# Side chains at the interface of a minibinder and toxin ParE1/3/4

A lysine stood out in the binding site on toxin ParE1/3/4 from Phyllobacterium, offering both a long nonpolar stem and a charged tip that can donate hydrogen bonds. A 94-residue minibinder lay against it and the neighbouring helical surface. All structures and outcomes described here were computed, and none was measured.

Target sequence: MNYRILFHPRAEQDLIDLHRYIQESAGTVRALAYLSAIKAFCMSLATFPERGTVRDDIMQGIRIIGFKRTVSVAFLVKSDTVLILGVFYGGRNIAHDTFEDRD

Starting binder: NNPEKRFQELLAMFFKDIMKELVKKVPKGIDLGLVKAVLKAVKNFVDSGFSSKKDFKAAKKAIKDLRAAARKKGLKEFAEFNSALLEGVKGAHN

Modelled complex:
Amino acid sequence: MNYRILFHPRAEQDLIDLHRYIQESAGTVRALAYLSAIKAFCMSLATFPERGTVRDDIMQGIRIIGFKRTVSVAFLVKSDTVLILGVFYGGRNIAHDTFEDRD
Amino acid sequence: NNPEKRFQELLAMFFKDIMKELVKKVPKGIDLGLVKAVLKAVKNFVDSGFSSKKDFKAAKKAIKDLRAAARKKGLKEFAEFNSALLEGVKGAHN
Repeated sequence: MNYRILFHPRAEQDLIDLHRYIQESAGTVRALAYLSAIKAFCMSLATFPERGTVRDDIMQGIRIIGFKRTVSVAFLVKSDTVLILGVFYGGRNIAHDTFEDRD
Repeated sequence: NNPEKRFQELLAMFFKDIMKELVKKVPKGIDLGLVKAVLKAVKNFVDSGFSSKKDFKAAKKAIKDLRAAARKKGLKEFAEFNSALLEGVKGAHN
């Protein structure tokens, strides 16, 4: 069964911010390559989405999964959907207040 | 609201910006026909919503041909730009 992948608007903003950050440090085309890889990874959660580490201490049911050692993806698995709540780079501290308005 | 479509629209915007940068970065001596082939193939791939296998293959081939031309002329930075563009196309394919 394939889950539908949805991005919260704040997770979309995370991707825009990450693209800008990498663009400034490594150039526009490398930033695109990273963003495209993150997209492909998030879409892979459509099958067997109960992966990563459950972090109920941050938000009930939230899962955190790493990608390429530098990116963390935060998501919820609901009914027939996976909701991407955030995309974080560089080992950012992910705490309870990070998702205050993303639920 | 259609979040999958929104993410694809963001990628499309980034590809558009990259195509502008490609045009600016073309070194002297590169066959402009190869550059035009990349622009056309990438546009077709983006317009398909990154879904067309035919357009995906055409974009990869066009970029590889341009990269090969860059490598033959020793244009390392331009060749690496096209390598990263190729990776972007591969990751964007649905």

At the outset, the binder's first helix ran from target Phe7 and Glu12, past Leu35 and Leu32, to Thr28. Its fourth helix and tail met target Val29, Ser36 and that lysine, Lys39. Each step edited the baseline, meaning the best design so far, and was compared with it.

## Step 1: p.Phe15Met

Basically, p.Phe15Met pushed predicted binding downward. Binder Phe15, in the first helix, had rested against target Leu32, and with methionine the binder could not be placed reliably. A flexible chain may have been a poor substitute for the flat, rigid ring.

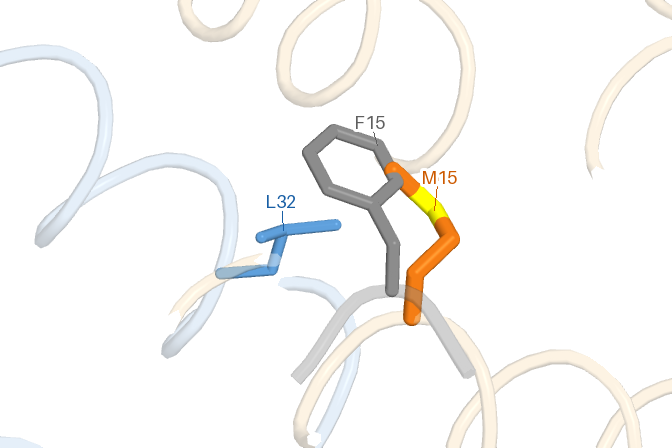
Binder p.Phe15Met beside target Leu32, with the old side chain gray, the new one orange and the target blue. Dashes in these pictures mark polar contacts in a single prediction; the text follows the consensus of the predictions, so the two can differ.

## Step 2: p.Leu85Ala

The predicted affinity conferred by p.Leu85Ala trailed far behind the baseline's, and no dependable complex emerged. Binder Leu85, in the fourth helix, had only grazed target Val29 and Leu32. Such light contact hardly explained the loss, so its bulk perhaps supported the binder's own fold.

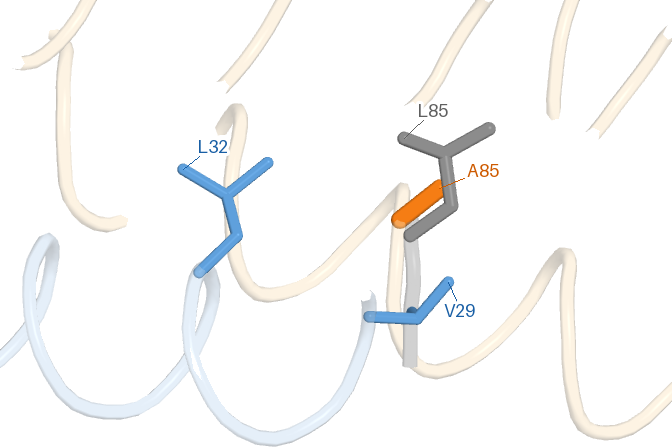
Binder p.Leu85Ala with target Val29 and Leu32.

## Step 3: p.Leu11Met and p.Glu21Phe

The variant carrying p.Leu11Met and p.Glu21Phe was predicted to be strongly affinity-lowering, and its placement was uncertain. In the first helix, binder Leu11 had leaned on target Leu35 and Lys39, while binder Glu21 hydrogen-bonded to target Thr28. Phenylalanine cannot make that bond, but either edit could have done the damage.

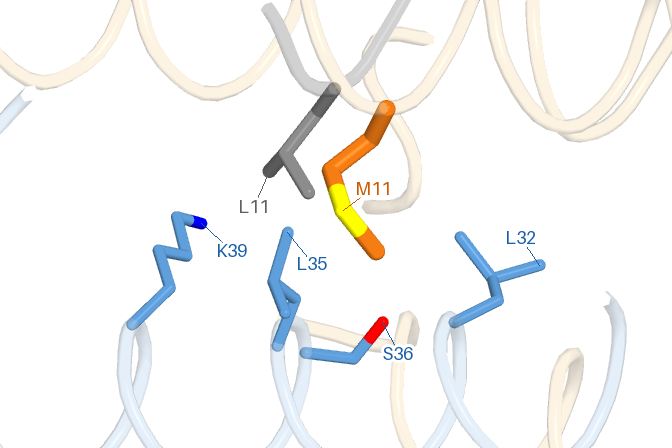
Binder p.Leu11Met with target Leu32, Leu35, Ser36 and Lys39.

## Step 4: p.Phe15Asn

The edit p.Phe15Asn drove modelled binding sharply downward and left the docking unresolved. Small, polar asparagine probably covered target Leu32 poorly, which would fit its faring worse than the nonpolar methionine.

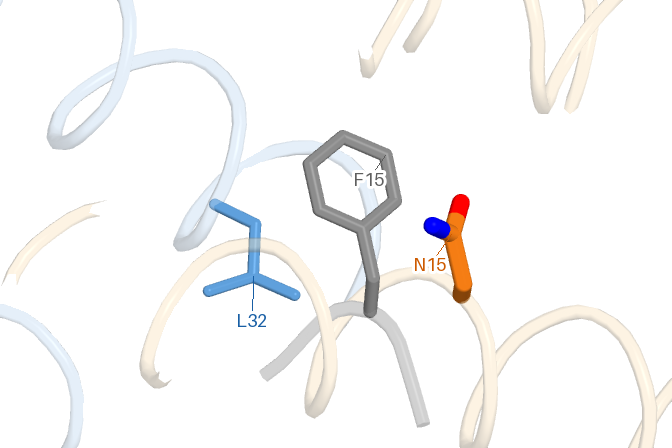
Binder p.Phe15Asn with target Leu32.

## Step 5: p.Ile18Leu and p.Glu80Phe

With p.Ile18Leu and p.Glu80Phe, computed affinity fell short of the baseline's. Binder Ile18 had nestled among target Thr28, Val29 and Leu32, whereas binder Glu80 merely brushed target Arg30. Altered branching or the loss of an acid near arginine might have mattered, but there was no trustworthy complex to inspect.

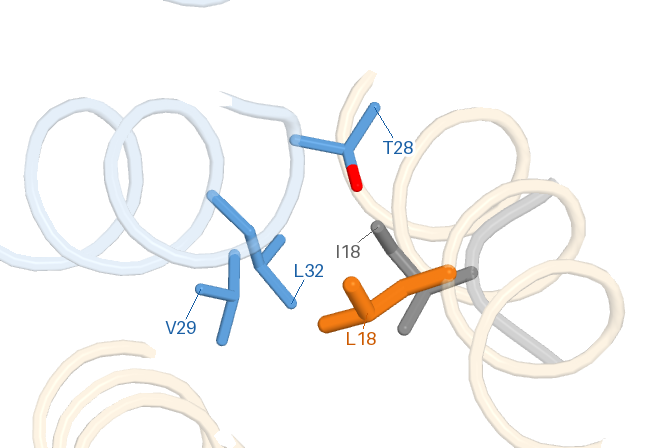
Binder p.Ile18Leu with target Thr28, Val29 and Leu32.

## Step 6: p.Phe15Met and p.Glu21His

The pairing of p.Phe15Met and p.Glu21His was classed as affinity-lowering in the prediction, with no settled binding mode. It altered the binder's partners for target Leu32 and Thr28. Methionine alone had already lost ground, so the histidine brought no evident rescue, and the starting design remained the baseline.

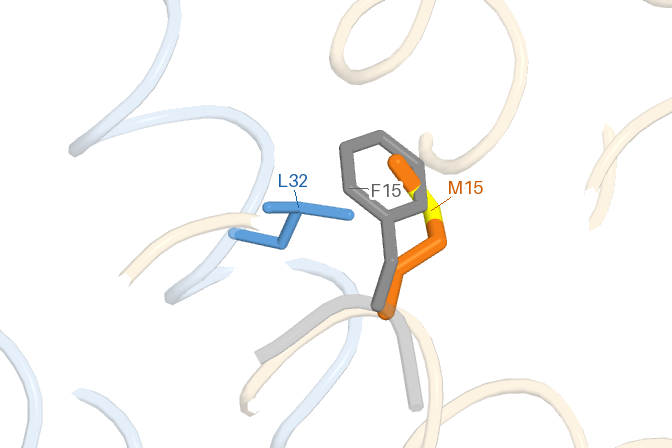
Binder p.Phe15Met, from the paired edits, with target Leu32.

## Step 7: p.Ala84Leu

In short, p.Ala84Leu moved predicted binding upward. From the fourth helix, alanine had reached only target Val29, while leucine extended to Arg30 and Ala33 as well. Covering more nonpolar surface, probably including the arginine's stem, seemed to outweigh a lost contact between binder Leu11 and target Leu35. The edit was carried forward.

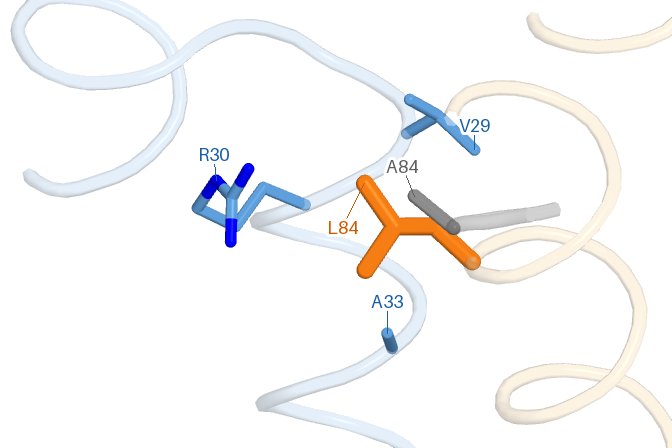
Binder p.Ala84Leu with target Val29, Arg30 and Ala33.

## Step 8: p.Ile18Val

The modelled affinity conferred by p.Ile18Val far exceeded that of the baseline. Valine kept the same target partners, Thr28, Val29 and Leu32, and binder Phe14 lost touch with target Leu35, so the contacts did not explain the gain. Possibly a side chain one carbon smaller, still branched near the backbone, let the first helix seat more comfortably. This variant became the baseline.

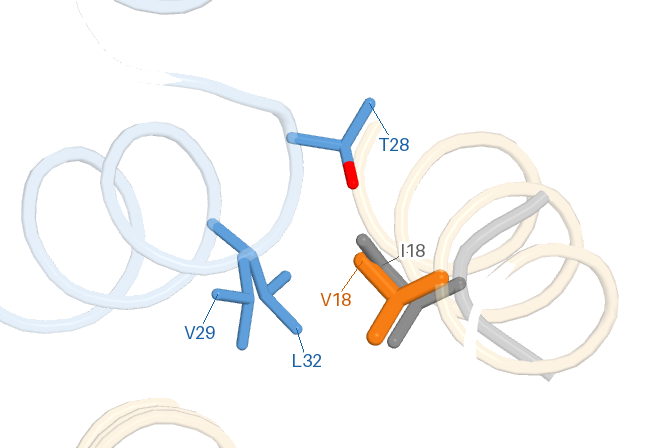
Binder p.Ile18Val with target Thr28, Val29 and Leu32.

## Step 9: p.Phe14Ser and p.Phe15Lys

The variant with p.Phe14Ser and p.Phe15Lys was computed to be severely affinity-lowering and had no convincing placement. The binder's rings had covered target His19 and Leu32, respectively. A charge beside that leucine was a plausible culprit, given the earlier edits at binder position 15, although the serine's share was not isolated.

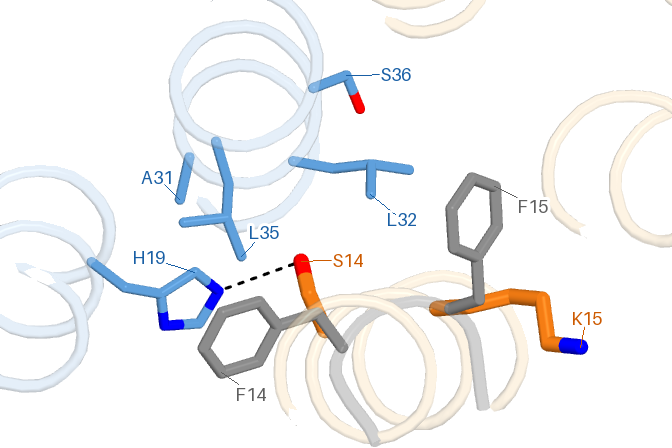
Binder p.Phe14Ser and p.Phe15Lys with target His19, Ala31, Leu32, Leu35 and Ser36.

## Step 10: p.Ala92Lys

The edit p.Ala92Lys sent expected binding steeply downward. Binder Ala92, at the end of the fourth helix, had made a backbone hydrogen bond to target Lys39. The new lysine only skimmed target Ala33 and Ala37, and binder Asn94 also lost its bond to target Lys39. Repulsion between the lysines may have displaced the tail, and a new contact between binder Glu4 and target Met43 did not compensate.

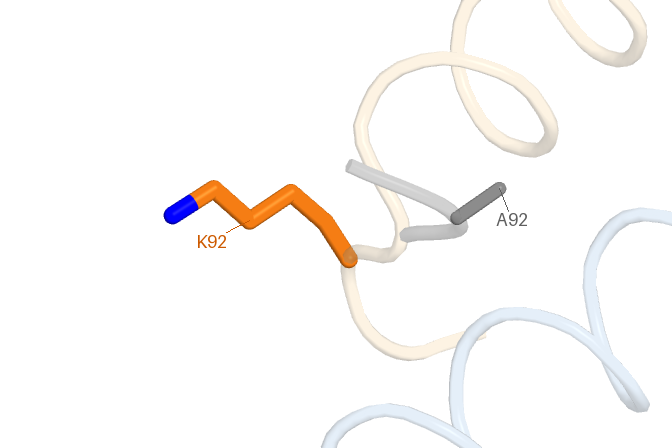
Binder p.Ala92Lys, with the old binder overlaid on the new pose and no target residue near enough to draw.

## Step 11: p.Pro3Lys

The predicted affinity with p.Pro3Lys roughly equalled the baseline's. In the binder's opening loop, proline had touched target Phe7, and lysine touched target Leu6 too. That addition apparently counted for little, and proline was retained.

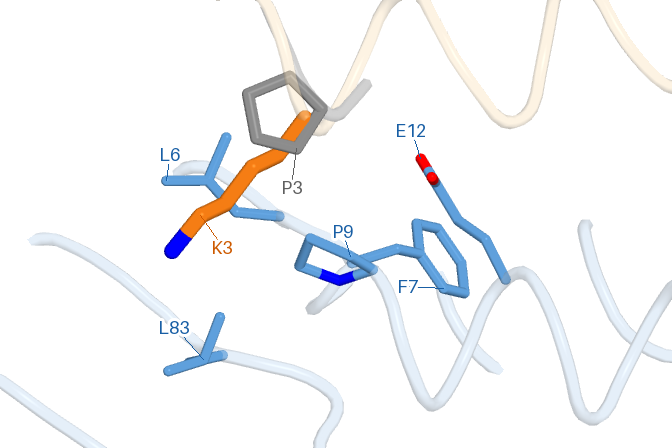
Binder p.Pro3Lys with target Leu6, Phe7, Pro9, Glu12 and Leu83.

## Step 12: p.Gln8Arg

Variant p.Gln8Arg was modelled as affinity-lowering. Binder Gln8, in the first helix, had made glancing contact with target Lys39, whereas arginine found no lasting partner. Positive charge near that lysine may again have been unwelcome.

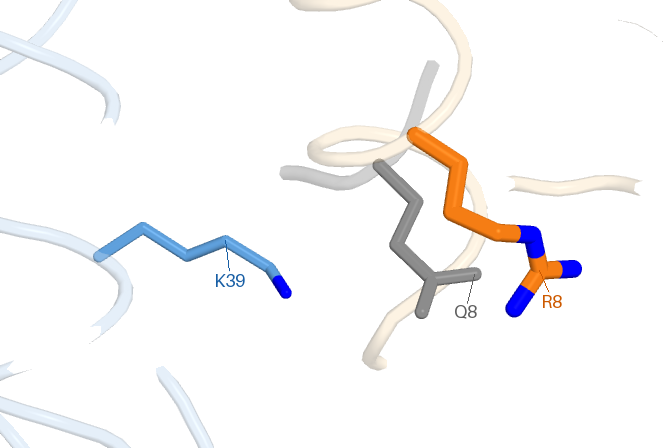
Binder p.Gln8Arg with target Lys39.

## Step 13: p.Gly91Asp

Basically, p.Gly91Asp left predicted binding about where it was. In the fourth helix, glycine had lain just within reach of target Ser36, Lys39 and Ala40. Aspartate settled against target Ser36, Ala37 and Ala40, and binder Phe14 regained target Leu35. The cost of partly burying an acid perhaps cancelled the closer fit, and the edit was not kept.

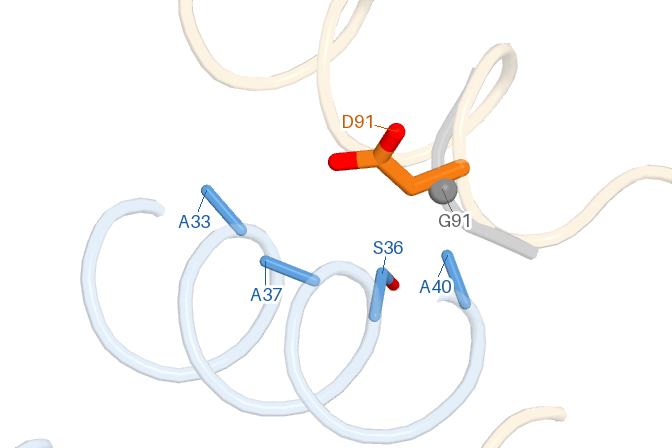
Binder p.Gly91Asp with target Ala33, Ser36, Ala37 and Ala40.

## Step 14: p.Phe15Trp

The computed affinity conferred by p.Phe15Trp fell far below the baseline's. Tryptophan still lay against target Leu32, so the contacts offered no explanation. With flexible, polar and now larger replacements all losing, the position seemed to require phenylalanine's particular size and shape.

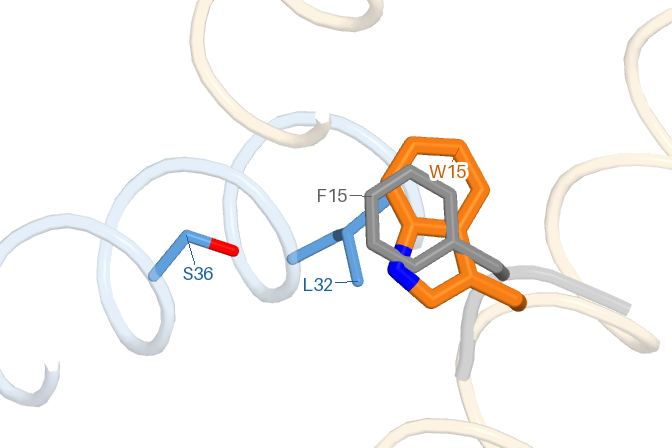
Binder p.Phe15Trp with target Leu32 and Ser36.

## Step 15: p.Gly88Glu

Variant p.Gly88Glu was predicted to lower affinity greatly. Binder Gly88 had made a backbone hydrogen bond to target Ser36. Glutamate also bonded to that serine and pressed against target Leu32 and Ala33, but the binder shifted. Binder Leu11 and Ala92 let go of target Lys39, and binder Glu80 lost a salt bridge to target Arg30.

New contacts from binder Pro3, Glu4 and Met13 to target Ile5, Lys39 and Ile16, respectively, did not make up for this. Glycine probably allowed the fourth helix a close approach that a long side chain prevented.

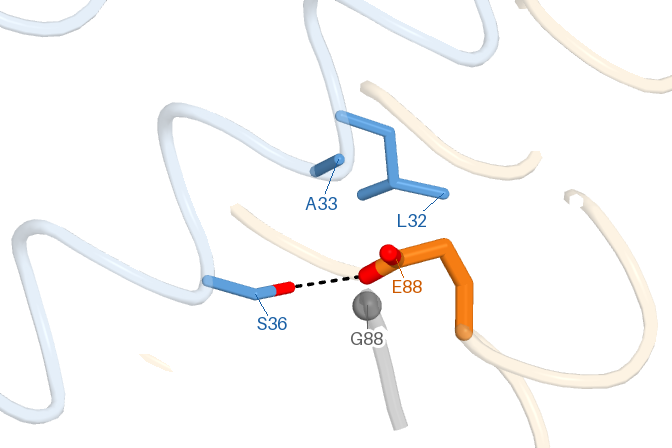
Binder p.Gly88Glu with target Leu32, Ala33 and Ser36.

## Step 16: p.Phe7Leu and p.Phe14Thr

Together, p.Phe7Leu and p.Phe14Thr pushed modelled binding upward. Binder Leu7 kept the old ring's contacts with target Phe7, Leu15 and Lys39 and added Leu35. Binder Thr14 stayed against target His19, now with a hydrogen bond, and reached target Leu32.

Elsewhere, binder Glu4 met target Phe7, binder Leu10 met target His19, and binder Arg6 traded a salt bridge with target Glu12 for a hydrogen bond to Gln13. Smaller side chains may have let the first helix lie closer, though neither edit could be credited alone. Both were carried forward.

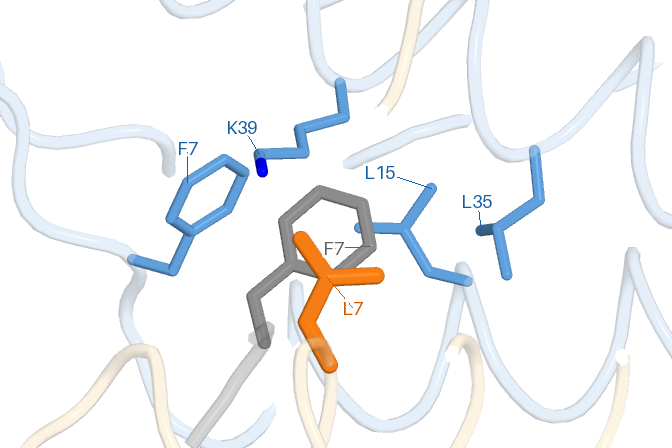
Binder p.Phe7Leu with target Phe7, Leu15, Leu35 and Lys39.

## Step 17: p.Glu4Pro and p.Thr14Ala

The expected affinity with p.Glu4Pro and p.Thr14Ala surpassed the baseline's. Binder Pro4 kept target Phe7 and added Glu12, while binder Ala14 held target His19 and Leu32 without threonine's hydrogen bond. Binder Asn1 now bonded to the backbone of target Tyr3 and Ile5 and rested on Arg4, although binder Leu7 lost target Leu35.

Proline may have steadied the opening loop beside the target's strand while removing an acid near target Glu12, but the edits were not tested separately. Both entered the baseline.

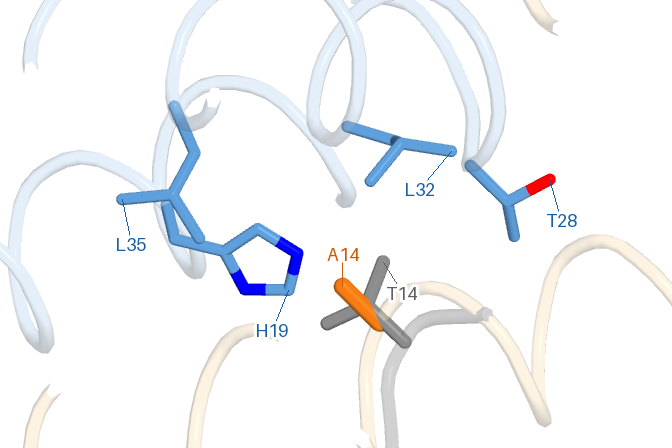
Binder p.Thr14Ala with target His19, Thr28, Leu32 and Leu35.

## Step 18: p.Leu7Glu and p.Leu84His

The combination of p.Leu7Glu and p.Leu84His was modelled as affinity-lowering. Binder Glu7 kept target Phe7 but lost Leu15 and Lys39, and brought its negative charge near target Glu12. Binder Asn1 also lost its bonds to the target backbone. Binder His84 retained target Val29 and Arg30 and hydrogen-bonded to the latter, making the glutamate the likelier, though unproven, cause.

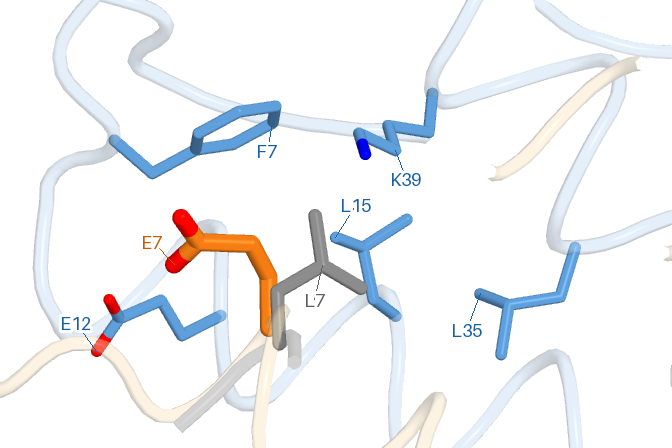
Binder p.Leu7Glu with target Phe7, Glu12, Leu15, Leu35 and Lys39.

## Step 19: p.Glu80Lys and p.Leu85Phe

Taken together, p.Glu80Lys and p.Leu85Phe moved predicted binding essentially nowhere. Binder Lys80 set a positive charge beside target Arg30, which glutamate had lightly touched, while binder Phe85 met target Leu32 more fully than leucine had. The effects may have cancelled, or both may have been small. Neither edit was kept.

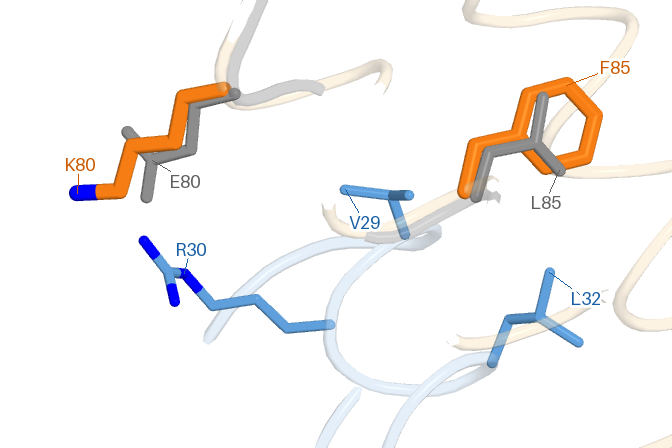
Binder p.Leu85Phe and p.Glu80Lys with target Val29, Arg30 and Leu32.

## The best design and what the target wants

The design from step 17 ranked highest, far above the start, with a confidently predicted interface. Its net edits were p.Glu4Pro, p.Phe7Leu, p.Phe14Ala, p.Ile18Val and p.Ala84Leu.

Final binder: NNPPKRLQELLAMAFKDVMKELVKKVPKGIDLGLVKAVLKAVKNFVDSGFSSKKDFKAAKKAIKDLRAAARKKGLKEFAEFNSLLLEGVKGAHN

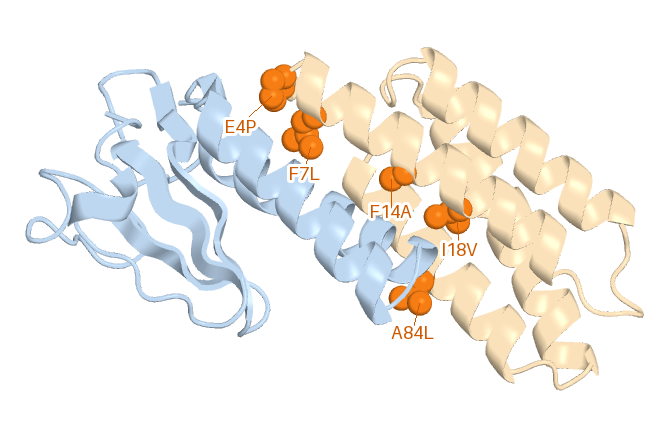
The final complex, with the target pale blue, the binder pale orange and side chains that differ from the start as orange spheres.

The predictions favored a first helix with a nonpolar face of modest bulk. Binder Leu7, Leu10 and Leu11 covered the patch around target Leu15 and Leu35, while binder Ala14 sat by target His19 and binder Val18 by target Val29. Binder Phe15, against target Leu32, was the exception, since every variant replacing it lost ground. Around this face, the best design set binder Pro4 against target Phe7 and made hydrogen bonds through binder Asn1, Arg6, Asp17 and Glu21.

On the binder's fourth helix, the predictions favored leucine at 84, a sizeable hydrophobic residue at 85 and glycine at 88, with residues 91 to 94 free to hydrogen-bond to target Lys39. They argued against positive charge near that lysine, a long side chain facing target Ser36 from binder position 88 and, less directly, charges within the nonpolar face. Extra contacts alone did not ensure better predicted binding, which seemed to depend more on side chains sized to the available space.